On bacterial thioredoxin, the nanobody covered a patch of helices and strands with a hydrophobic centre, rich in phenylalanine and valine, and a rim of charged and polar side chains.

Target sequence: MSTVELTKENFDQVVSQNDFVLIDFWASWCGPCRQFAPVYEGASERHQDLVFAKVDTEAQPELAAAFEIRSIPTLMIVRENVAVFSQPGALPEPALEDVIGQARGLDMDEVRKSIEDAQ

Starting nanobody: QVQLVESGGGLVRPGGSLRLSCAASGSTAGIVIMGWYRQAPGKQRELVARIGLFGTTNYADSVKGRFTISRDNAKNAVYLQMNSLKPEDTAVYYCNAEQLRPGGNNYWGQGTQVTVSS

Folding the sequences together gives this model.
Amino acid sequence: MSTVELTKENFDQVVSQNDFVLIDFWASWCGPCRQFAPVYEGASERHQDLVFAKVDTEAQPELAAAFEIRSIPTLMIVRENVAVFSQPGALPEPALEDVIGQARGLDMDEVRKSIEDAQ
Amino acid sequence: QVQLVESGGGLVRPGGSLRLSCAASGSTAGIVIMGWYRQAPGKQRELVARIGLFGTTNYADSVKGRFTISRDNAKNAVYLQMNSLKPEDTAVYYCNAEQLRPGGNNYWGQGTQVTVSS
């Protein structure tokens, strides 16, 4: 198990100090969240170069509110302080691996340029 | 899209104080960093202060101890309390917000003039 609990106390540091962070927004009452948890944990063991964070939305309502989380689980992926993926729904393992692979393959200079050009 | 509106600038004598305010509106989910930058005539825009979602701050050396940044997440607002103002603080001050969501960008306000003069 190599996931990190993300809280209002460590959010600023975890996101600013790491170049590739995944965030699973979840709650204990959420059936699909419980189904996703072992998939997410397995990925964290396969991708030890990445930070796998979890936000318990019941314990961290300010965090959930700041991102307007309306459906759980929600997976967000942050590379170099840019959100490159945010989607509600539990992903099966092949889909999670595919999303991680796509995120790893991004040219972040081109991503930042595309965001600037679209404004 | 996020819109940032600054207020609170003006003319003040050396040693005086001003409080800048900036309110964010529009699609504000995921604003994780807010801050203030300034640009004096003929100079590049420089960081003054920035604040994380939950209060982690960073200040330019030239303003440490005199300026205090704060934010109110319920209002999507950021403030800069500027004390012991010096003529060197004269600049246009710009509010900045960094948004962490897909398609999110680095947003800037229109700027508010601060003039510190005898």

All structures and binding effects described here were computed, not measured. Residues are numbered sequentially along each chain, without an antibody scheme. Each variant was built on the template, meaning the best design up to that point.

## Variant 1: R101Y

Arg101, in the binder's CDR3, only grazed target Ala83. Replacing it with tyrosine was predicted to be advantageous, and the variant became the template. Tyr101 lightly touched target Phe67 and Ala83. Such faint contacts explain little, though an uncharged ring may have suited this hydrophobic area better.

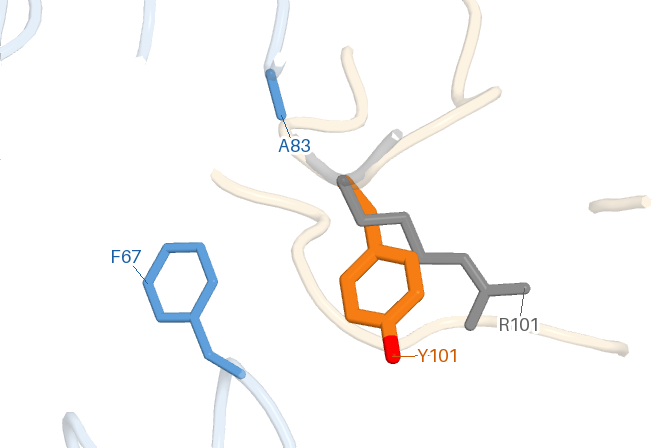
R101Y beside target Phe67 and Ala83, with the old side chain gray, the new one orange and target residues blue. Dashes in these pictures mark polar contacts in a single prediction; the text follows the consensus of the predictions, so the two can differ.

## Variant 2: F54Y+G55N

In CDR2, Phe54 lay against target Lys8, Phe11, Glu62 and Leu63, and both it and Gly55 made backbone hydrogen bonds to target Asp12. The variant was a far poorer predicted binder. Both bonds survived, while Tyr54 lost target Glu62 and hydrogen-bonded to the backbone of Leu63. Burying a hydroxyl or giving up glycine's flexibility could have been responsible.

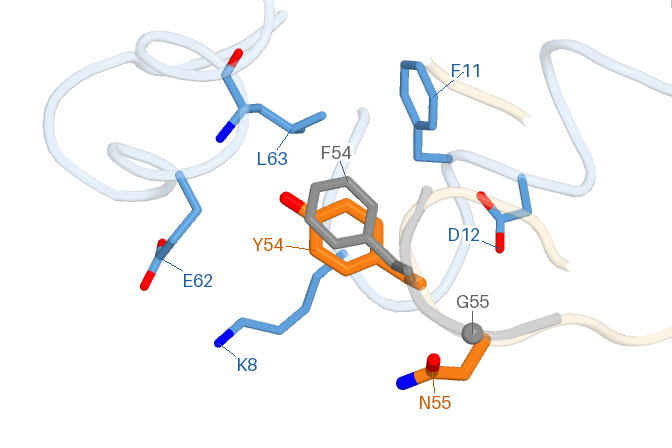
F54Y+G55N with target Lys8, Phe11, Asp12, Glu62 and Leu63.

## Variant 3: G30D+F54Y

The same tyrosine edit accompanied a change at CDR1's Gly30, whose backbone hydrogen-bonded to that of target Ala66. This pair was predicted to be severely damaging, and the binder could not be placed reliably. Aspartate may have been repelled by nearby target Glu68, but its effect was not isolated.

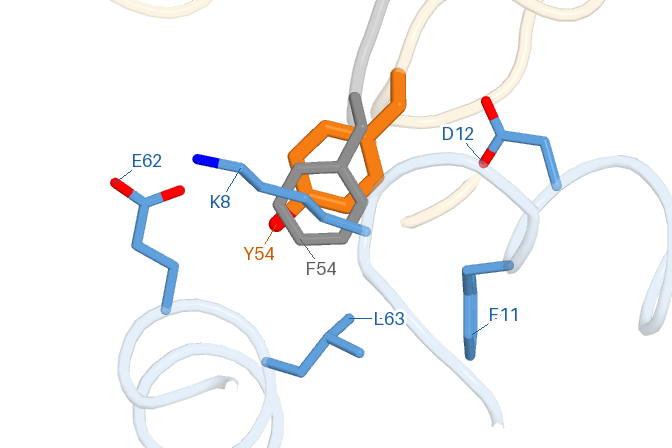
F54Y among target Lys8, Phe11, Asp12, Glu62 and Leu63.

## Variant 4: F54V+G103I

Binder Phe54 nestled by target Phe11 and Leu63, whereas Gly103 in CDR3 just brushed target Ile115 and Gln119. Changing both gave a much poorer predicted binder, with no dependable model of the complex. Valine might have underfilled the ring's space, or isoleucine might have distorted CDR3.

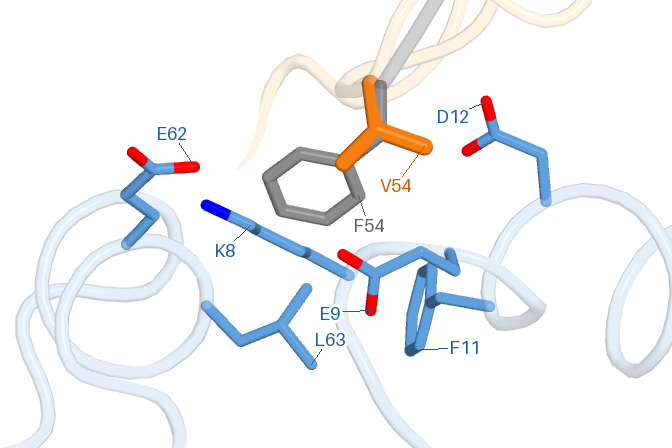
F54V near target Lys8, Phe11, Asp12, Glu62 and Leu63.

## Variant 5: A29S+L100I

Ala29 in CDR1 rested on target Glu68, and Leu100 in CDR3 contacted target Phe67, Met76, Val78, Asn81, Val82 and Ala83. Together the edits were predicted to be damaging. Ser29 gained a hydrogen bond to target Glu68, and Ile100 a backbone bond to Ala83, but Ile100 no longer reached Met76 or Val82. The new bonds perhaps failed to repay the lost hydrophobic packing.

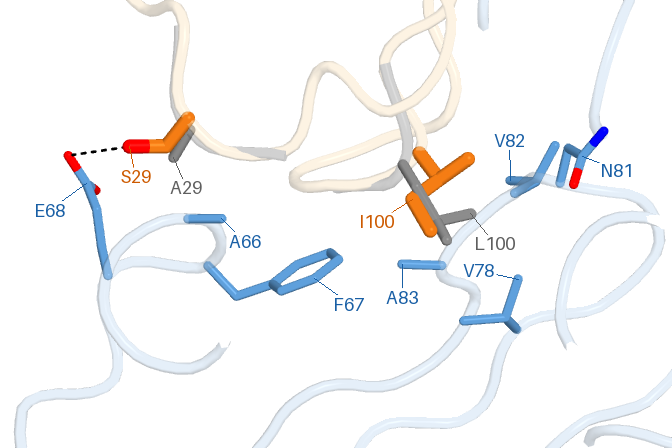
A29S+L100I with target Phe67, Glu68, Val78, Asn81 and Ala83.

## Variant 6: F54W+Y107D

Binder Phe54 occupied the site by target Phe11 and Leu63, while Tyr107 in CDR3 skimmed target Gln119. The combination was predicted to be strongly damaging. No trustworthy pose emerged, leaving both an oversized tryptophan and the loss of the tyrosine ring as possible causes.

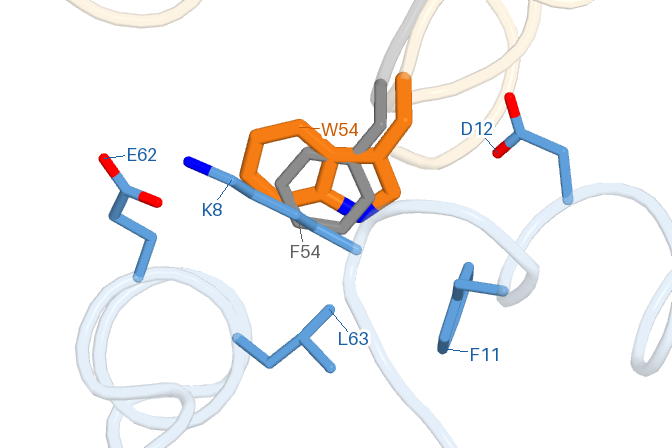
F54W beside target Lys8, Phe11, Asp12, Glu62 and Leu63.

## Variant 7: G103I

Binder Gly103, in faint contact with target Ile115 and Gln119, was now changed alone. The result was a far poorer predicted binder that could not be positioned with confidence. The loop probably needed glycine's small size or backbone freedom. This edit could also account for variant 4, so the effect of F54V remained unknown.

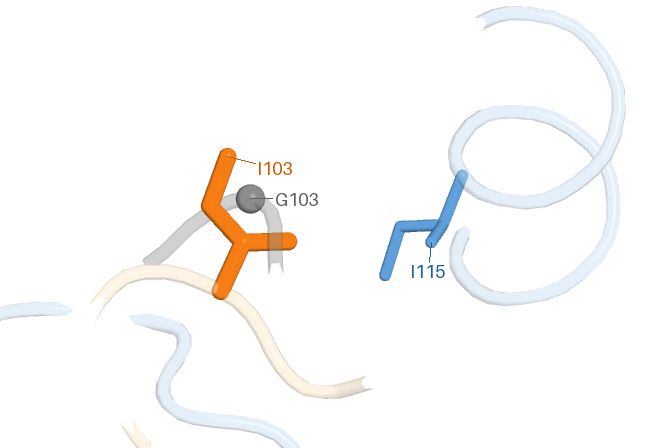
G103I next to target Ile115.

## Variant 8: T56D+L100V

Thr56 in CDR2 hydrogen-bonded to target Asp12 through both backbone and side chain, and binder Leu100 sat on the hydrophobic centre. This variant was a poorer predicted binder than the template. The Asp56 side chain bonded to target Gln13 instead, and Val100 lost target Phe67, Met76 and Val82. Binder Tyr101 gained packing, but Pro102 and Asn105 lost some. Charge repulsion at target Asp12 or valine's shorter reach may have been to blame.

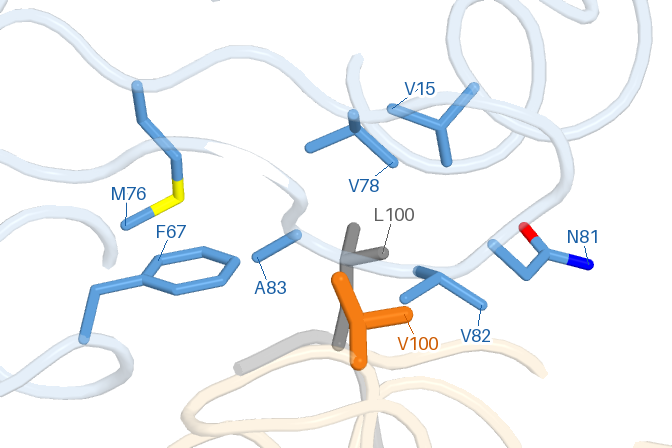
L100V with target Phe67, Met76, Val78, Asn81, Val82 and Ala83.

## Variant 9: Y107L

Binder Tyr107 made only glancing contact with target Gln119. Leucine here was predicted to be highly damaging, and no reliable complex was obtained. So slight a contact does not explain the loss; the ring may have supported the shape of CDR3.

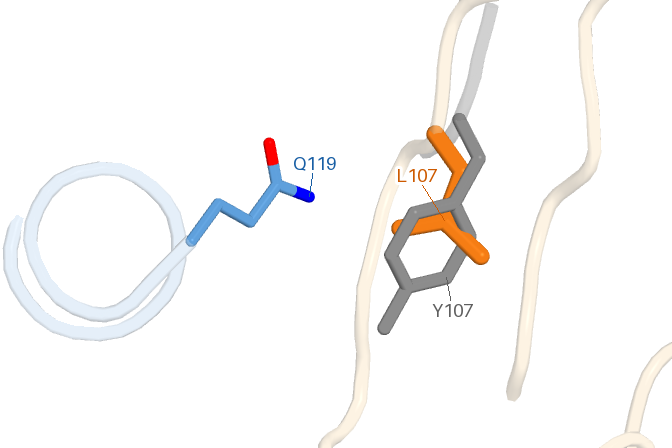
Y107L near target Gln119.

## Variant 10: A29N

The methyl group of binder Ala29 lay against target Glu68. Asparagine made the nanobody a much poorer predicted binder. Asn29 still touched the same residue, so the contacts offer no explanation, although a larger polar group may have been costly to accommodate.

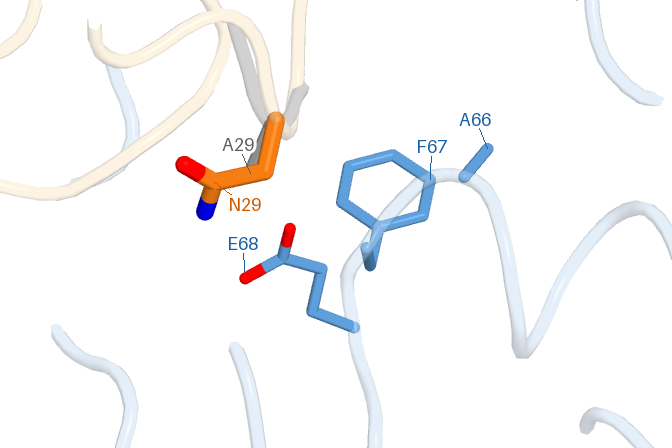
A29N alongside target Ala66, Phe67 and Glu68.

## Variant 11: V32I+P102L

Val32 in CDR1 met target Phe11 and Phe67, and Pro102 in CDR3 met target Ala83 and Ser86. Enlarging both was predicted to be very damaging, and the pose became uncertain. Crowding at the aromatic rings and loss of proline's rigidity were both plausible reasons.

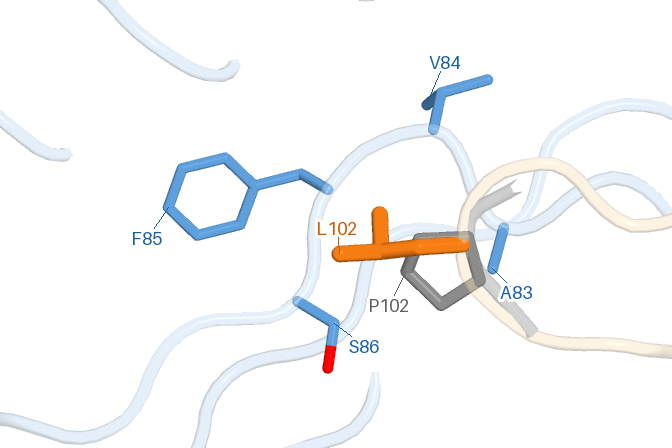
P102L by target Ala83, Val84, Phe85 and Ser86.

## Variant 12: L100M+Y101F

Binder Leu100 spanned target Phe67 and the strands around Val78 and Ala83, while Tyr101 grazed Phe67 and Ala83. The variant was a better predicted binder and became the template. Met100 kept target Phe67, Val78 and Asn81, and exchanged Met76, Val82 and Ala83 for Phe11 and Val15. Phe101 retained the same light contacts. A flexible, unbranched methionine may have fitted the centre better, though neither edit was tested alone.

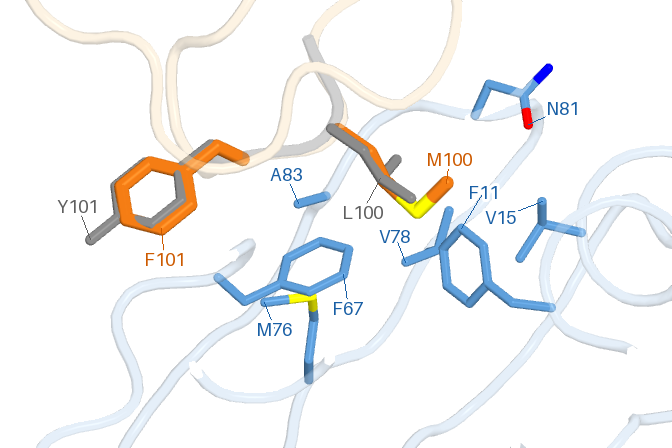
L100M+Y101F with target Phe11, Val15, Phe67, Val78, Asn81 and Ala83.

## Variant 13: G30L+L53A

Binder Gly30 bonded to the backbone of target Ala66. Leu53 in CDR2 touched target Phe11 and Ala66 and made a backbone hydrogen bond to Asp12. A far poorer predicted binder resulted, without a credible pose. Leucine may have strained CDR1, or alanine may have left a hydrophobic gap.

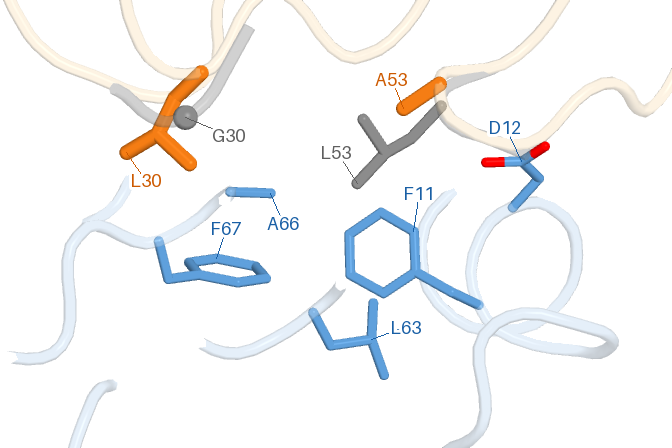
G30L+L53A near target Phe11, Asp12, Leu63, Ala66 and Phe67.

## Variant 14: F101V+N105Y

Binder Phe101 brushed target Phe67 and Ala83, and Asn105 in CDR3 lay against target Ile115 and Gln119, hydrogen-bonding to the latter. These edits were predicted to be advantageous, and both entered the template. Val101 only grazed target Ala83. Tyr105 gave up Gln119 but covered target Val82, Arg112, Ile115 and Glu116. Its broad ring, bridging a strand and the terminal helix, may have helped, but valine's share could not be separated.

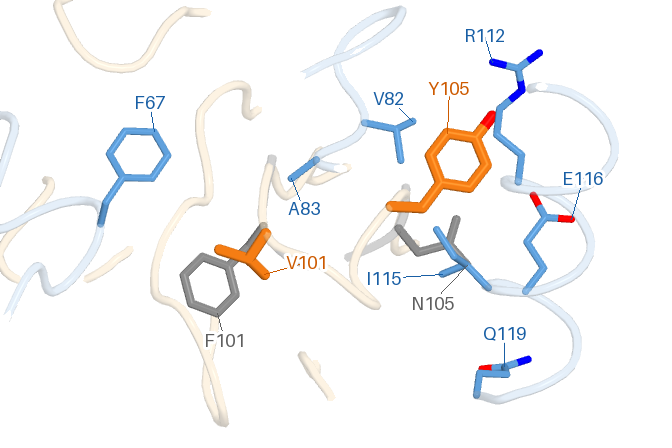
F101V+N105Y with target Val82, Ala83, Arg112, Ile115, Glu116 and Gln119.

## Variant 15: G52F+E98L

Gly52 in CDR2 scarcely reached target Asp12, and Glu98 in CDR3 had no lasting target contact. The pair yielded a better predicted binder, which took over as the template. Phe52 settled against target Asp12 and Ser16, and Leu98 against target Asn81, although binder Met100 lost target Val78. Either edit or both may have helped by burying more of the rim.

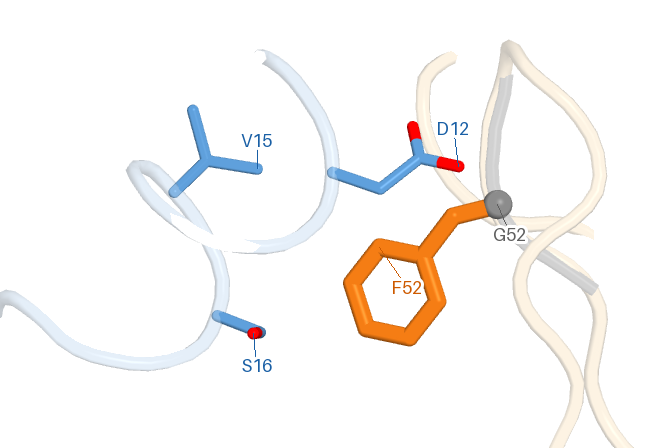
G52F beside target Asp12, Val15 and Ser16.

## Variant 16: G104L

Gly104 in CDR3 lightly touched target Val82 and Ile115. Leucine was predicted to be damaging, so the template stood. Leu104 merely skimmed target Ile115 and Gln119, while other CDR3 residues gained contacts. Those gains do not explain the decline, which may have reflected strain in the loop.

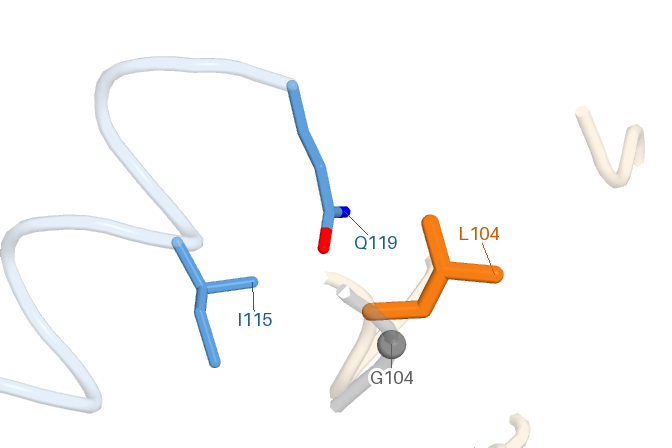
G104L near target Ile115 and Gln119.

## What the target favored

Variant 15 was the best design and a far better predicted binder than the start, from which it differed by G52F+E98L+L100M+R101V+N105Y.

Final sequence: QVQLVESGGGLVRPGGSLRLSCAASGSTAGIVIMGWYRQAPGKQRELVARIFLFGTTNYADSVKGRFTISRDNAKNAVYLQMNSLKPEDTAVYYCNALQMVPGGYNYWGQGTQVTVSS

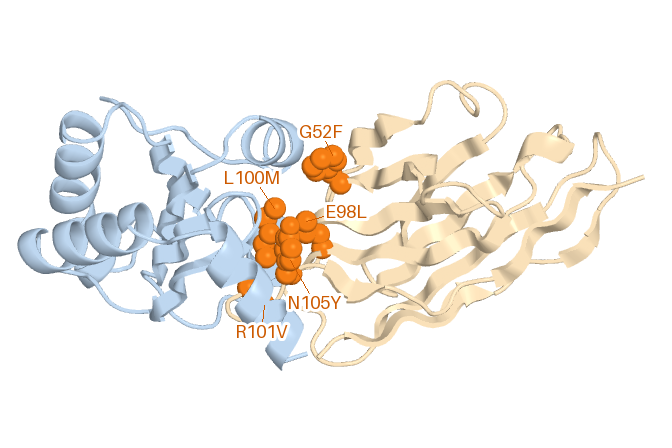
The final complex, with the target pale blue, the binder pale orange and side chains that differ from the start as orange spheres.

The predictions favored hydrophobic side chains at binder Val32, Leu53 and Phe54, gathered around target Phe11. Hydrogen bonds framed this cluster, running from binder Gly30 to target Ala66, and from the backbone of binder residues 53 to 56 and the Thr56 hydroxyl to target Asp12.

Predicted gains came, mostly through paired edits, with aromatic rings at binder positions 52 and 105, leucine at 98, methionine at 100 and an uncharged residue at 101. The models also favored keeping binder Ala29 small, Gly103 and Gly104 as glycines, and Tyr107, which ended up hydrogen-bonded to target Gln119.

The predictions disfavored every variant that put a β-branched residue at binder position 100 or replaced Gly30 or Phe54, although each carried a second edit. Extra hydrogen bonds did not guarantee a better predicted binder; extending the packing around a preserved core fared better.